Target, a BFN domain-containing protein: MREVDVVGVRVEMPSSQPIVLLREVGGERYLPIWIGAAEASAIAFAQQGMEPPRPLTHDLFAETIRTLGHTLSQVRIVNLTDGVFEAILVFDDKTEISARPSDSIALALRTGTPLFCTEEILAEAGIPVPDSENDEAEEVEEEEEVERFREFLDHVSPEDFDKS

Starting minibinder: HSEEEELRARIRYLERQAARLFARAQKLLRSFYARGEEPSEAQRSAYNFMQIYGFITEERMKEAPTDEDIIRLLERLVEAQEHLLRRIQ

Structure prediction before any mutation:
Amino acid sequence: MREVDVVGVRVEMPSSQPIVLLREVGGERYLPIWIGAAEASAIAFAQQGMEPPRPLTHDLFAETIRTLGHTLSQVRIVNLTDGVFEAILVFDDKTEISARPSDSIALALRTGTPLFCTEEILAEAGIPVPDSENDEAEEVEEEEEVERFREFLDHVSPEDFDKS
Amino acid sequence: HSEEEELRARIRYLERQAARLFARAQKLLRSFYARGEEPSEAQRSAYNFMQIYGFITEERMKEAPTDEDIIRLLERLVEAQEHLLRRIQ
């Protein structure tokens, strides 16, 4: 497992499909995940520390966990199957719940829960951004890796298949 | 021009070049939709990767300690954009 941080959320035009971008802690790899608009907003609110007039679903979820006397210990991004990422919520009592990465990230940000990703996913879907001063050799290899990764991105799908 | 002025001029030039390359990709994708067509999955992926790489570059520039490091990041971005644009066209 590699620890990751949430870099941010961005909406692209013309596709209008939001992306959450994660960064490997202590490393150079970035993981993009296409998500739904409502979940993108939930992540953005959490990052900015904004409190909406009414609790969002993820705020209620966090409150429910706490009120029931449990703690979300970890969020793990563990599978990429047929282009769809899966996350696991891991609780203090070792309970594991499968969830979408977007919901899990939104929840983790509200609860201060660390995020992790498997090495396999970072190797397959991660974008390496080296900062070496040996630019000539590394530039050639980077271009080839960019090409390979672009081909991989052709096969990933938004986590929300039953929506837009 | 001082050395600092030349580095900043280089940065502005690269930022404009990156903006132009991205705008060309956007215009190309829009032309498909304007004709009632859809870009290929490979073309959509190349465009999405340009957006992601731009996003990463912007975030890394915030942490860059020097103008030379910013220039290096922007040069890599422009090079990647040129490569990907050829695949969208």

Every structure and binding effect described here was predicted by computation, not measured.

Checked Y53N, E58Y and R60W in silico; the set looked like a large downgrade from the starting design. On binder helix 2, Tyr53 had hydrogen-bonded to target Glu142, Glu58 had paired with target Arg10, and Arg60 had rested against target Tyr30 and Val129. The variant could not be placed reliably, so lost polar pairing was only a possible cause.

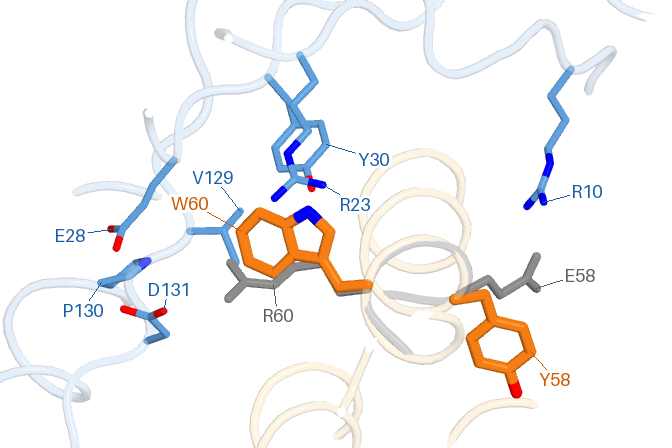
R60W and E58Y overlaid on the earlier pose near target Arg10, Tyr30 and Val129, with old side chains gray, new ones orange and target residues blue. Here and below, any dashes link polar atoms that lie close in one sampled model; the description keeps to bonds found in a majority of the models.

All told, the I52L, F55E and E59Y variant was predicted to bind far more weakly. Binder Phe55 had covered the target strand from Val7 to Arg10, plus Leu21, while binder Ile52 met target Pro32, Trp34 and Leu153. No dependable pose emerged. A carboxylate on the largely nonpolar strand patch was a plausible liability, though it was not tested alone.

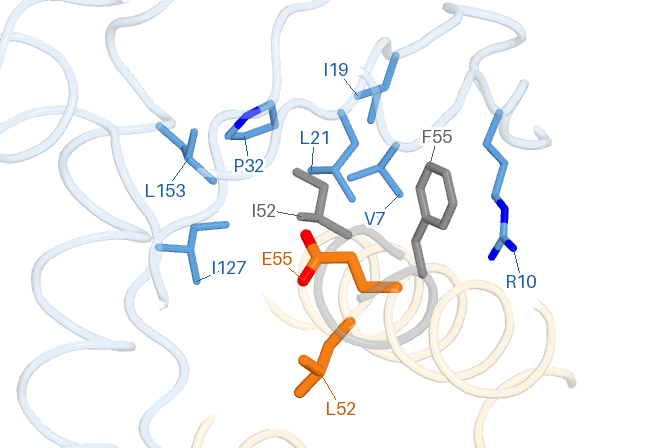
F55E and I52L overlaid on the earlier pose, with target Val7, Arg10, Leu21 and Pro32.

Q26A, A42G and I52V left the design a weaker binder in the prediction. Binder Gln26 and Ala42 had only grazed the target, whereas Ile52 sat among its hydrophobic side chains. Valine may have underfilled that space, and glycine may have loosened helix 2, but the variant's placement was uncertain.

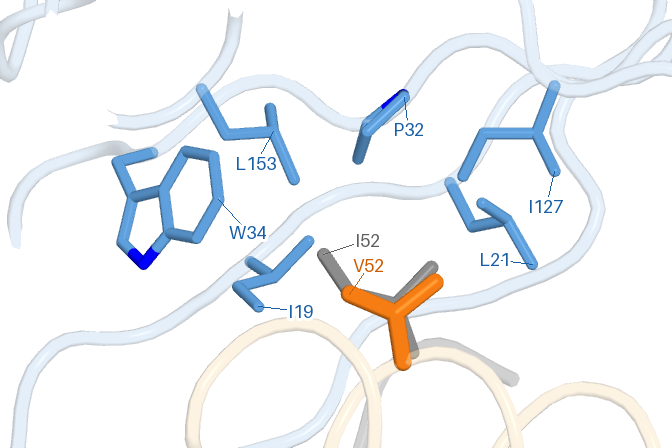
I52V overlaid on the earlier pose, with target Pro32, Trp34 and Leu153.

Entry Y47I, Q51Y and E58Y, predicted effect: strongly unfavorable for binding. Binder Tyr47 had lain against target Met13 and Pro14, hydrogen-bonding to the former's backbone, and binder Gln51 had contacted target Glu12. No trustworthy complex was available to inspect, but isoleucine cannot supply that hydrogen bond, nor tyrosine the salt bridge to target Arg10.

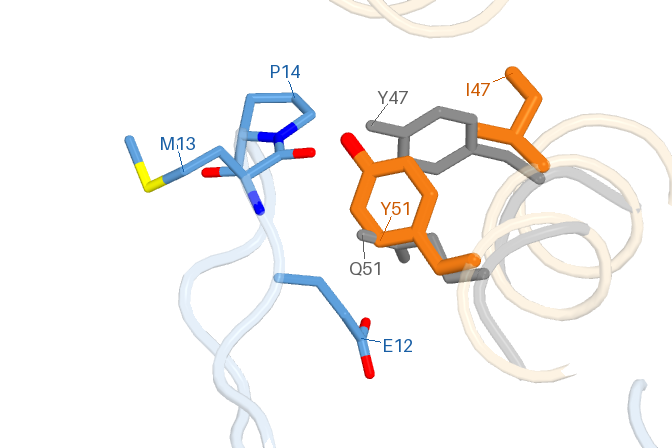
Q51Y and Y47I overlaid on the earlier pose, with target Glu12, Met13 and Pro14.

With F49E, I56W and R76G, the complex was expected to form far less readily. Binder Phe49 had nestled against target Val146, Phe149 and Leu153, and binder Ile56 against target Leu21, Tyr30 and Ile127. Charge on the first patch or bulk on the second could have disrupted packing, although the binding geometry remained unresolved.

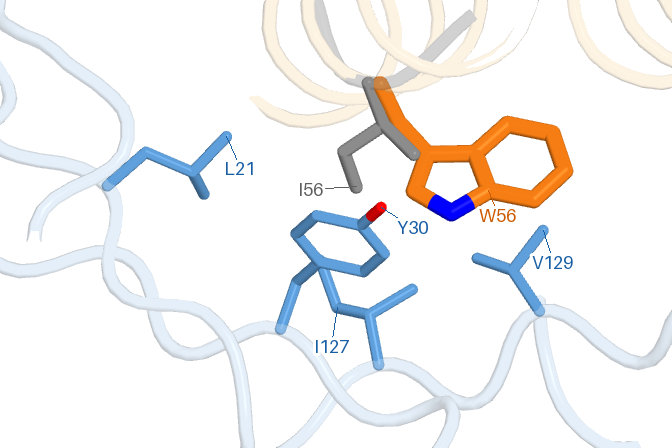
I56W overlaid on the earlier pose, with target Leu21, Tyr30, Ile127 and Val129.

Checked F55N with R76H in silico; the pair looked like a major downgrade. Arg76, on binder helix 3, had formed salt bridges with target Asp135 and Glu142, which a mostly neutral histidine would struggle to keep. Small, polar Asn55 in the binder probably also covered the target strand poorly. Without a credible pose, both ideas stayed tentative.

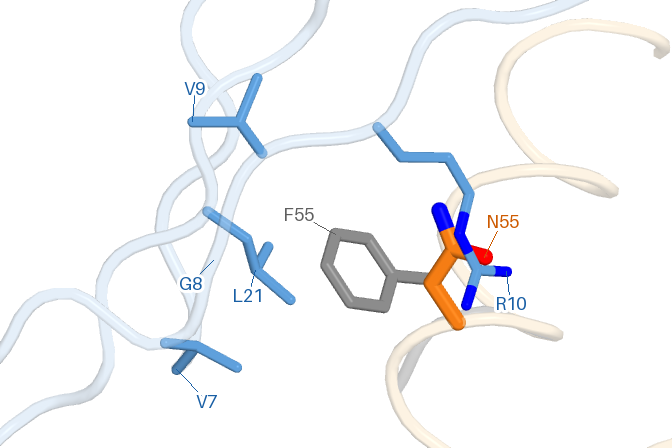
F55N overlaid on the earlier pose, with target Val7 through Arg10 and Leu21.

All told, the Y33F, I56L and R60H variant bound much more weakly in the model. Binder Tyr33 had merely brushed target Pro14, while binder Ile56 and Arg60 both leaned on target Tyr30. Altered side-chain shapes around that ring may have spoiled the fit, but no clear arrangement was found.

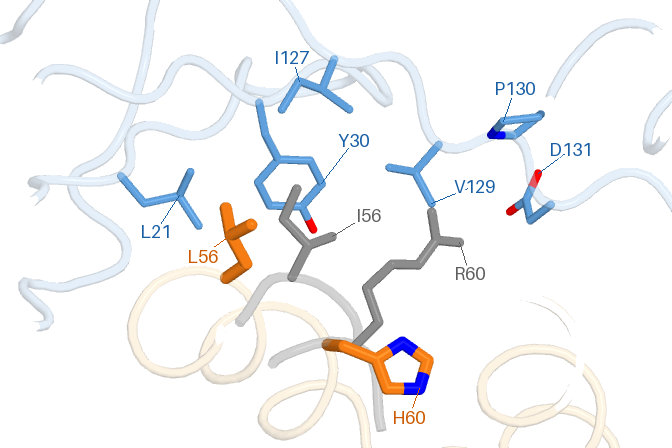
I56L and R60H overlaid on the earlier pose, with target Leu21, Tyr30, Ile127 and Val129.

E41H and E63A left the design about as good a binder, by prediction. Binder His41 skimmed target Asp154, as the glutamate had. Binder Ala63 gave up the salt bridge to target Arg23, while binder Arg76 gained contact with target Pro130 and a bridge to Glu138. The lost pairing seemed dispensable or compensated. The starting design remained the running best.

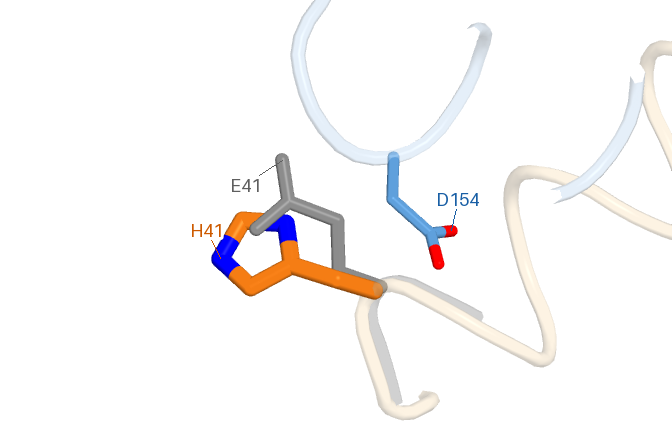
E41H beside target Asp154.

Entry A42S, I52K and F55L, computed effect: very unfavorable for binding. Lysine brought charge to where binder Ile52 had met target Pro32 and Trp34, and leucine offered the target strand less surface than binder Phe55 had. Either could have hurt; the new contacts could not be established.

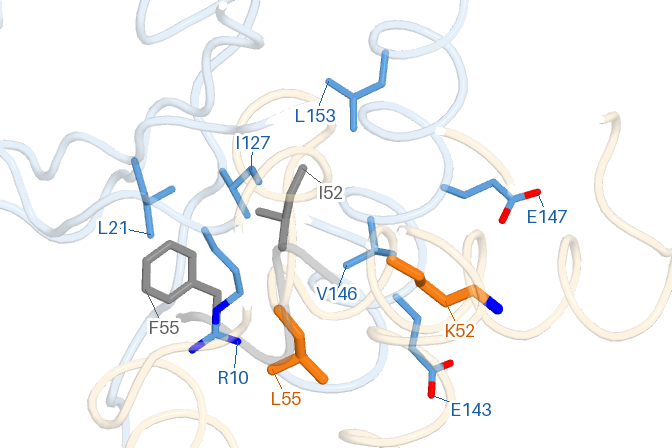
F55L and I52K overlaid on the earlier pose, with target Arg10, Leu21, Ile127 and Leu153.

After E58M and R76G, the complex was predicted to form less readily. Neither replacement could keep the original salt bridges, from binder Glu58 to target Arg10 and from binder Arg76 to target Asp135 and Glu142. Weaker charge pairing was a reasonable guess, though the model settled on no convincing pose.

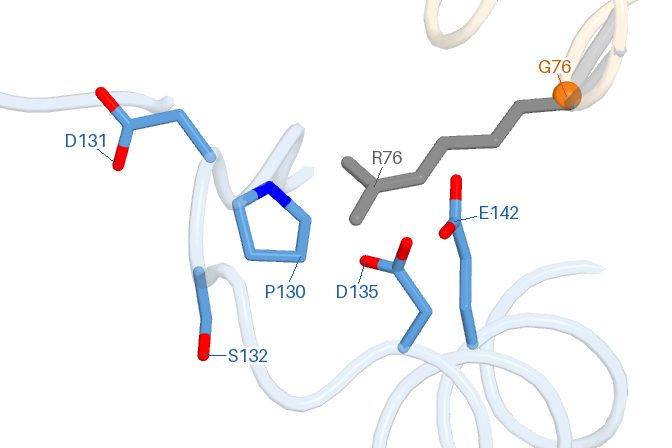
R76G overlaid on the earlier pose, with target Pro130, Asp135 and Glu142.

Checked S45A, F55W and E63R in silico; the set looked like a large upgrade. Binder Trp55 covered the same target residues as phenylalanine, Val7 through Arg10 and Leu21, and its broader ring plausibly filled that surface better. Binder Ala45 exchanged hydrogen bonds to target Asp154 for nonpolar contact with Leu153. Binder Arg63 faced target Arg23, putting like charges where a salt bridge had been.

Elsewhere, binder Arg60 moved its hydrogen bond from the backbone of target Val129 to that of Pro128, and binder Arg76 gained a bridge to target Glu138. No substitution could be credited alone, and all three entered the running best.

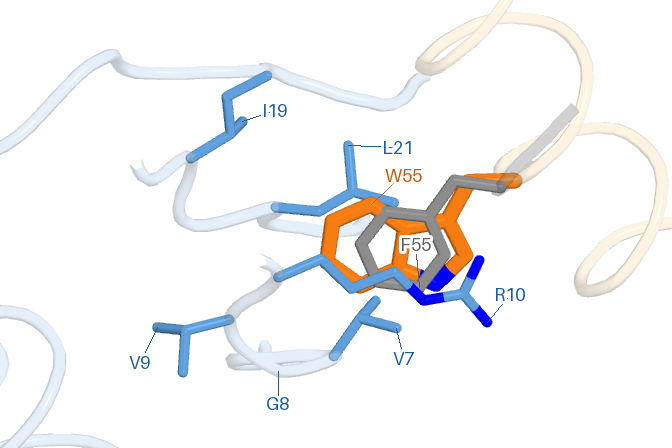
F55W with target Val7 through Arg10, Ile19 and Leu21.

All told, the F49L and R60E variant was predicted to bind more strongly than that running best. The pose shifted, and binder Leu49 met target Ile127 and Val146, where phenylalanine had met Val146, Phe149 and Leu153. Binder Glu60 kept the packing against target Tyr30 and Val129, adding a hydrogen bond to Tyr30 and a salt bridge to Arg23. An acid appeared to suit these hydrogen-bond donors.

Binder Ile52 also traded target Ile19 for Ile127, binder Glu41 paired with target Arg150, and binder Ala45 left target Leu153. Both substitutions were carried forward.

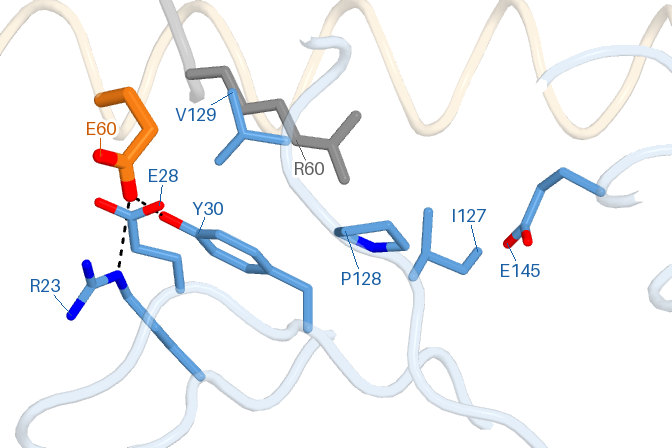
R60E with target Arg23, Tyr30 and Val129.

Q26E, T57V and R76A left the design a stronger predicted binder. Binder Val57 settled against target Pro130, which threonine had scarcely reached. Binder Ala76 kept arginine's contacts with target Pro130 and Asp131 and added Ser132, suggesting that compact nonpolar side chains suited this loop. Binder position 26 made no lasting contact before or after, and binder Glu60 lost its bridge to target Arg23. This variant became the running best.

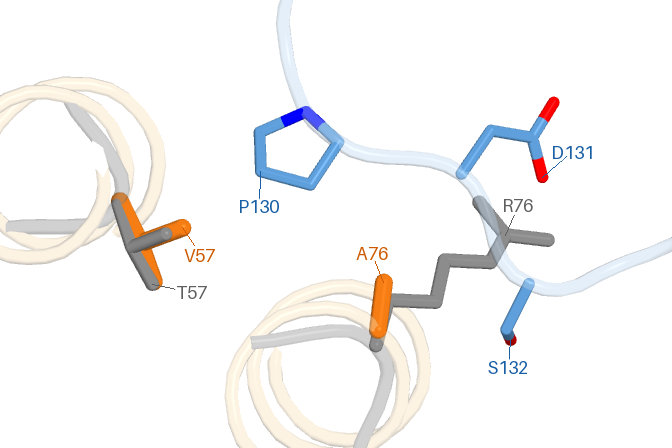
R76A and T57V with target Pro130, Asp131 and Ser132.

Entry E41N, A45I and A76H, modelled effect: unfavorable for binding. Binder Asn41 removed a like-charge approach to target Asp154, but binder Ile45 lost alanine's contact with target Arg150. Binder His76 retained only target Pro130, while binder Val57 lost that proline and binder Leu49 lost target Ile127. The bulkier side chains may have eased the surfaces apart. None was kept.

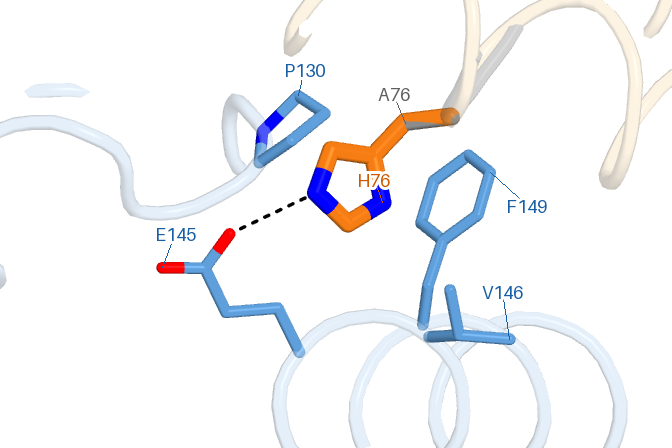
A76H, with the old binder overlaid on the new pose, near target Pro130, Glu145, Val146 and Phe149.

With N48R, H83R and L84R, the complex was expected to form about as readily. Binder Arg48 replaced a hydrogen bond to target Glu12 with a salt bridge but lost target Phe149. Binder position 83 moved from target Glu142 to Glu139, and position 84 exchanged packing against target Val146 for a bridge to Glu142. New charge pairs seemed to offset lost nonpolar contact, and the running best stood.

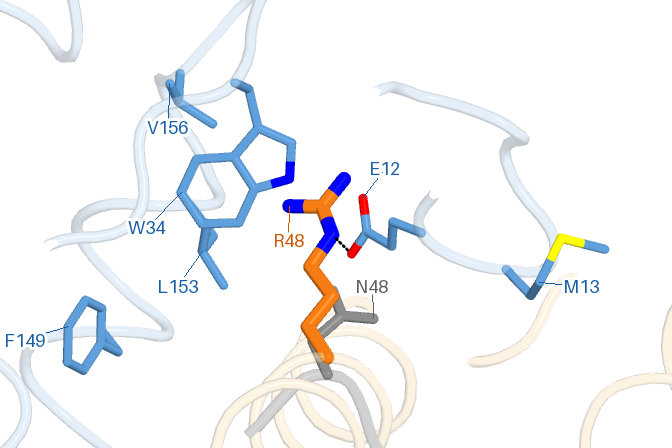
N48R with target Glu12, Phe149 and Leu153.

The best design overall carried Q26E, S45A, F49L, F55W, T57V, R60E, E63R and R76A. It was predicted to bind far better than the start, through a confidently modelled interface.

Final sequence: HSEEEELRARIRYLERQAARLFARAEKLLRSFYARGEEPSEAQRAAYNLMQIYGWIVEEEMKRAPTDEDIIRLLEALVEAQEHLLRRIQ

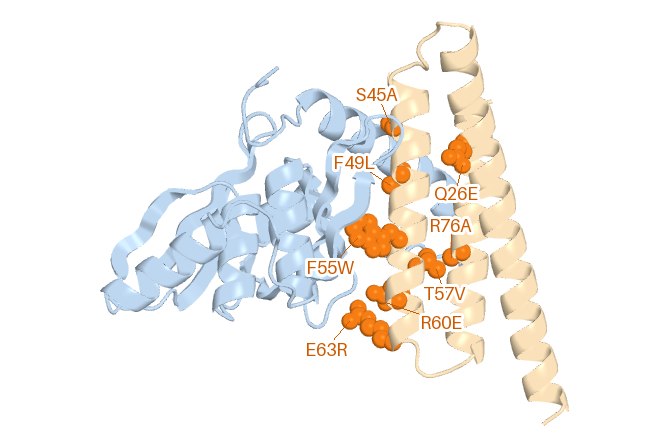
The whole final complex, with the target pale blue, the binder pale orange and side chains that differ from the start as orange spheres.

The predictions favored a hydrophobic face on binder helix 2. Its center was a large aromatic at position 55, over the target's Val7 to Arg10 strand, with isoleucines at 52 and 56 against target Tyr30, Pro32, Trp34 and Ile127, and leucine at 49 toward target Val146. Compact binder Val57 and Ala76 suited the target's Pro130 loop. Around this core, the favored design held Tyr47 against target Met13 and Pro14, Glu58 paired with target Arg10, and Glu60 hydrogen-bonded to target Tyr30.

Because substitutions always came in groups, each preference remained an inference. The predictions argued against charge at binder positions 49, 52 and 55, smaller residues at 52 or 55, reshaping Ile56 and removing Glu58. Extra salt bridges brought no predicted gain when they came at the expense of nonpolar packing.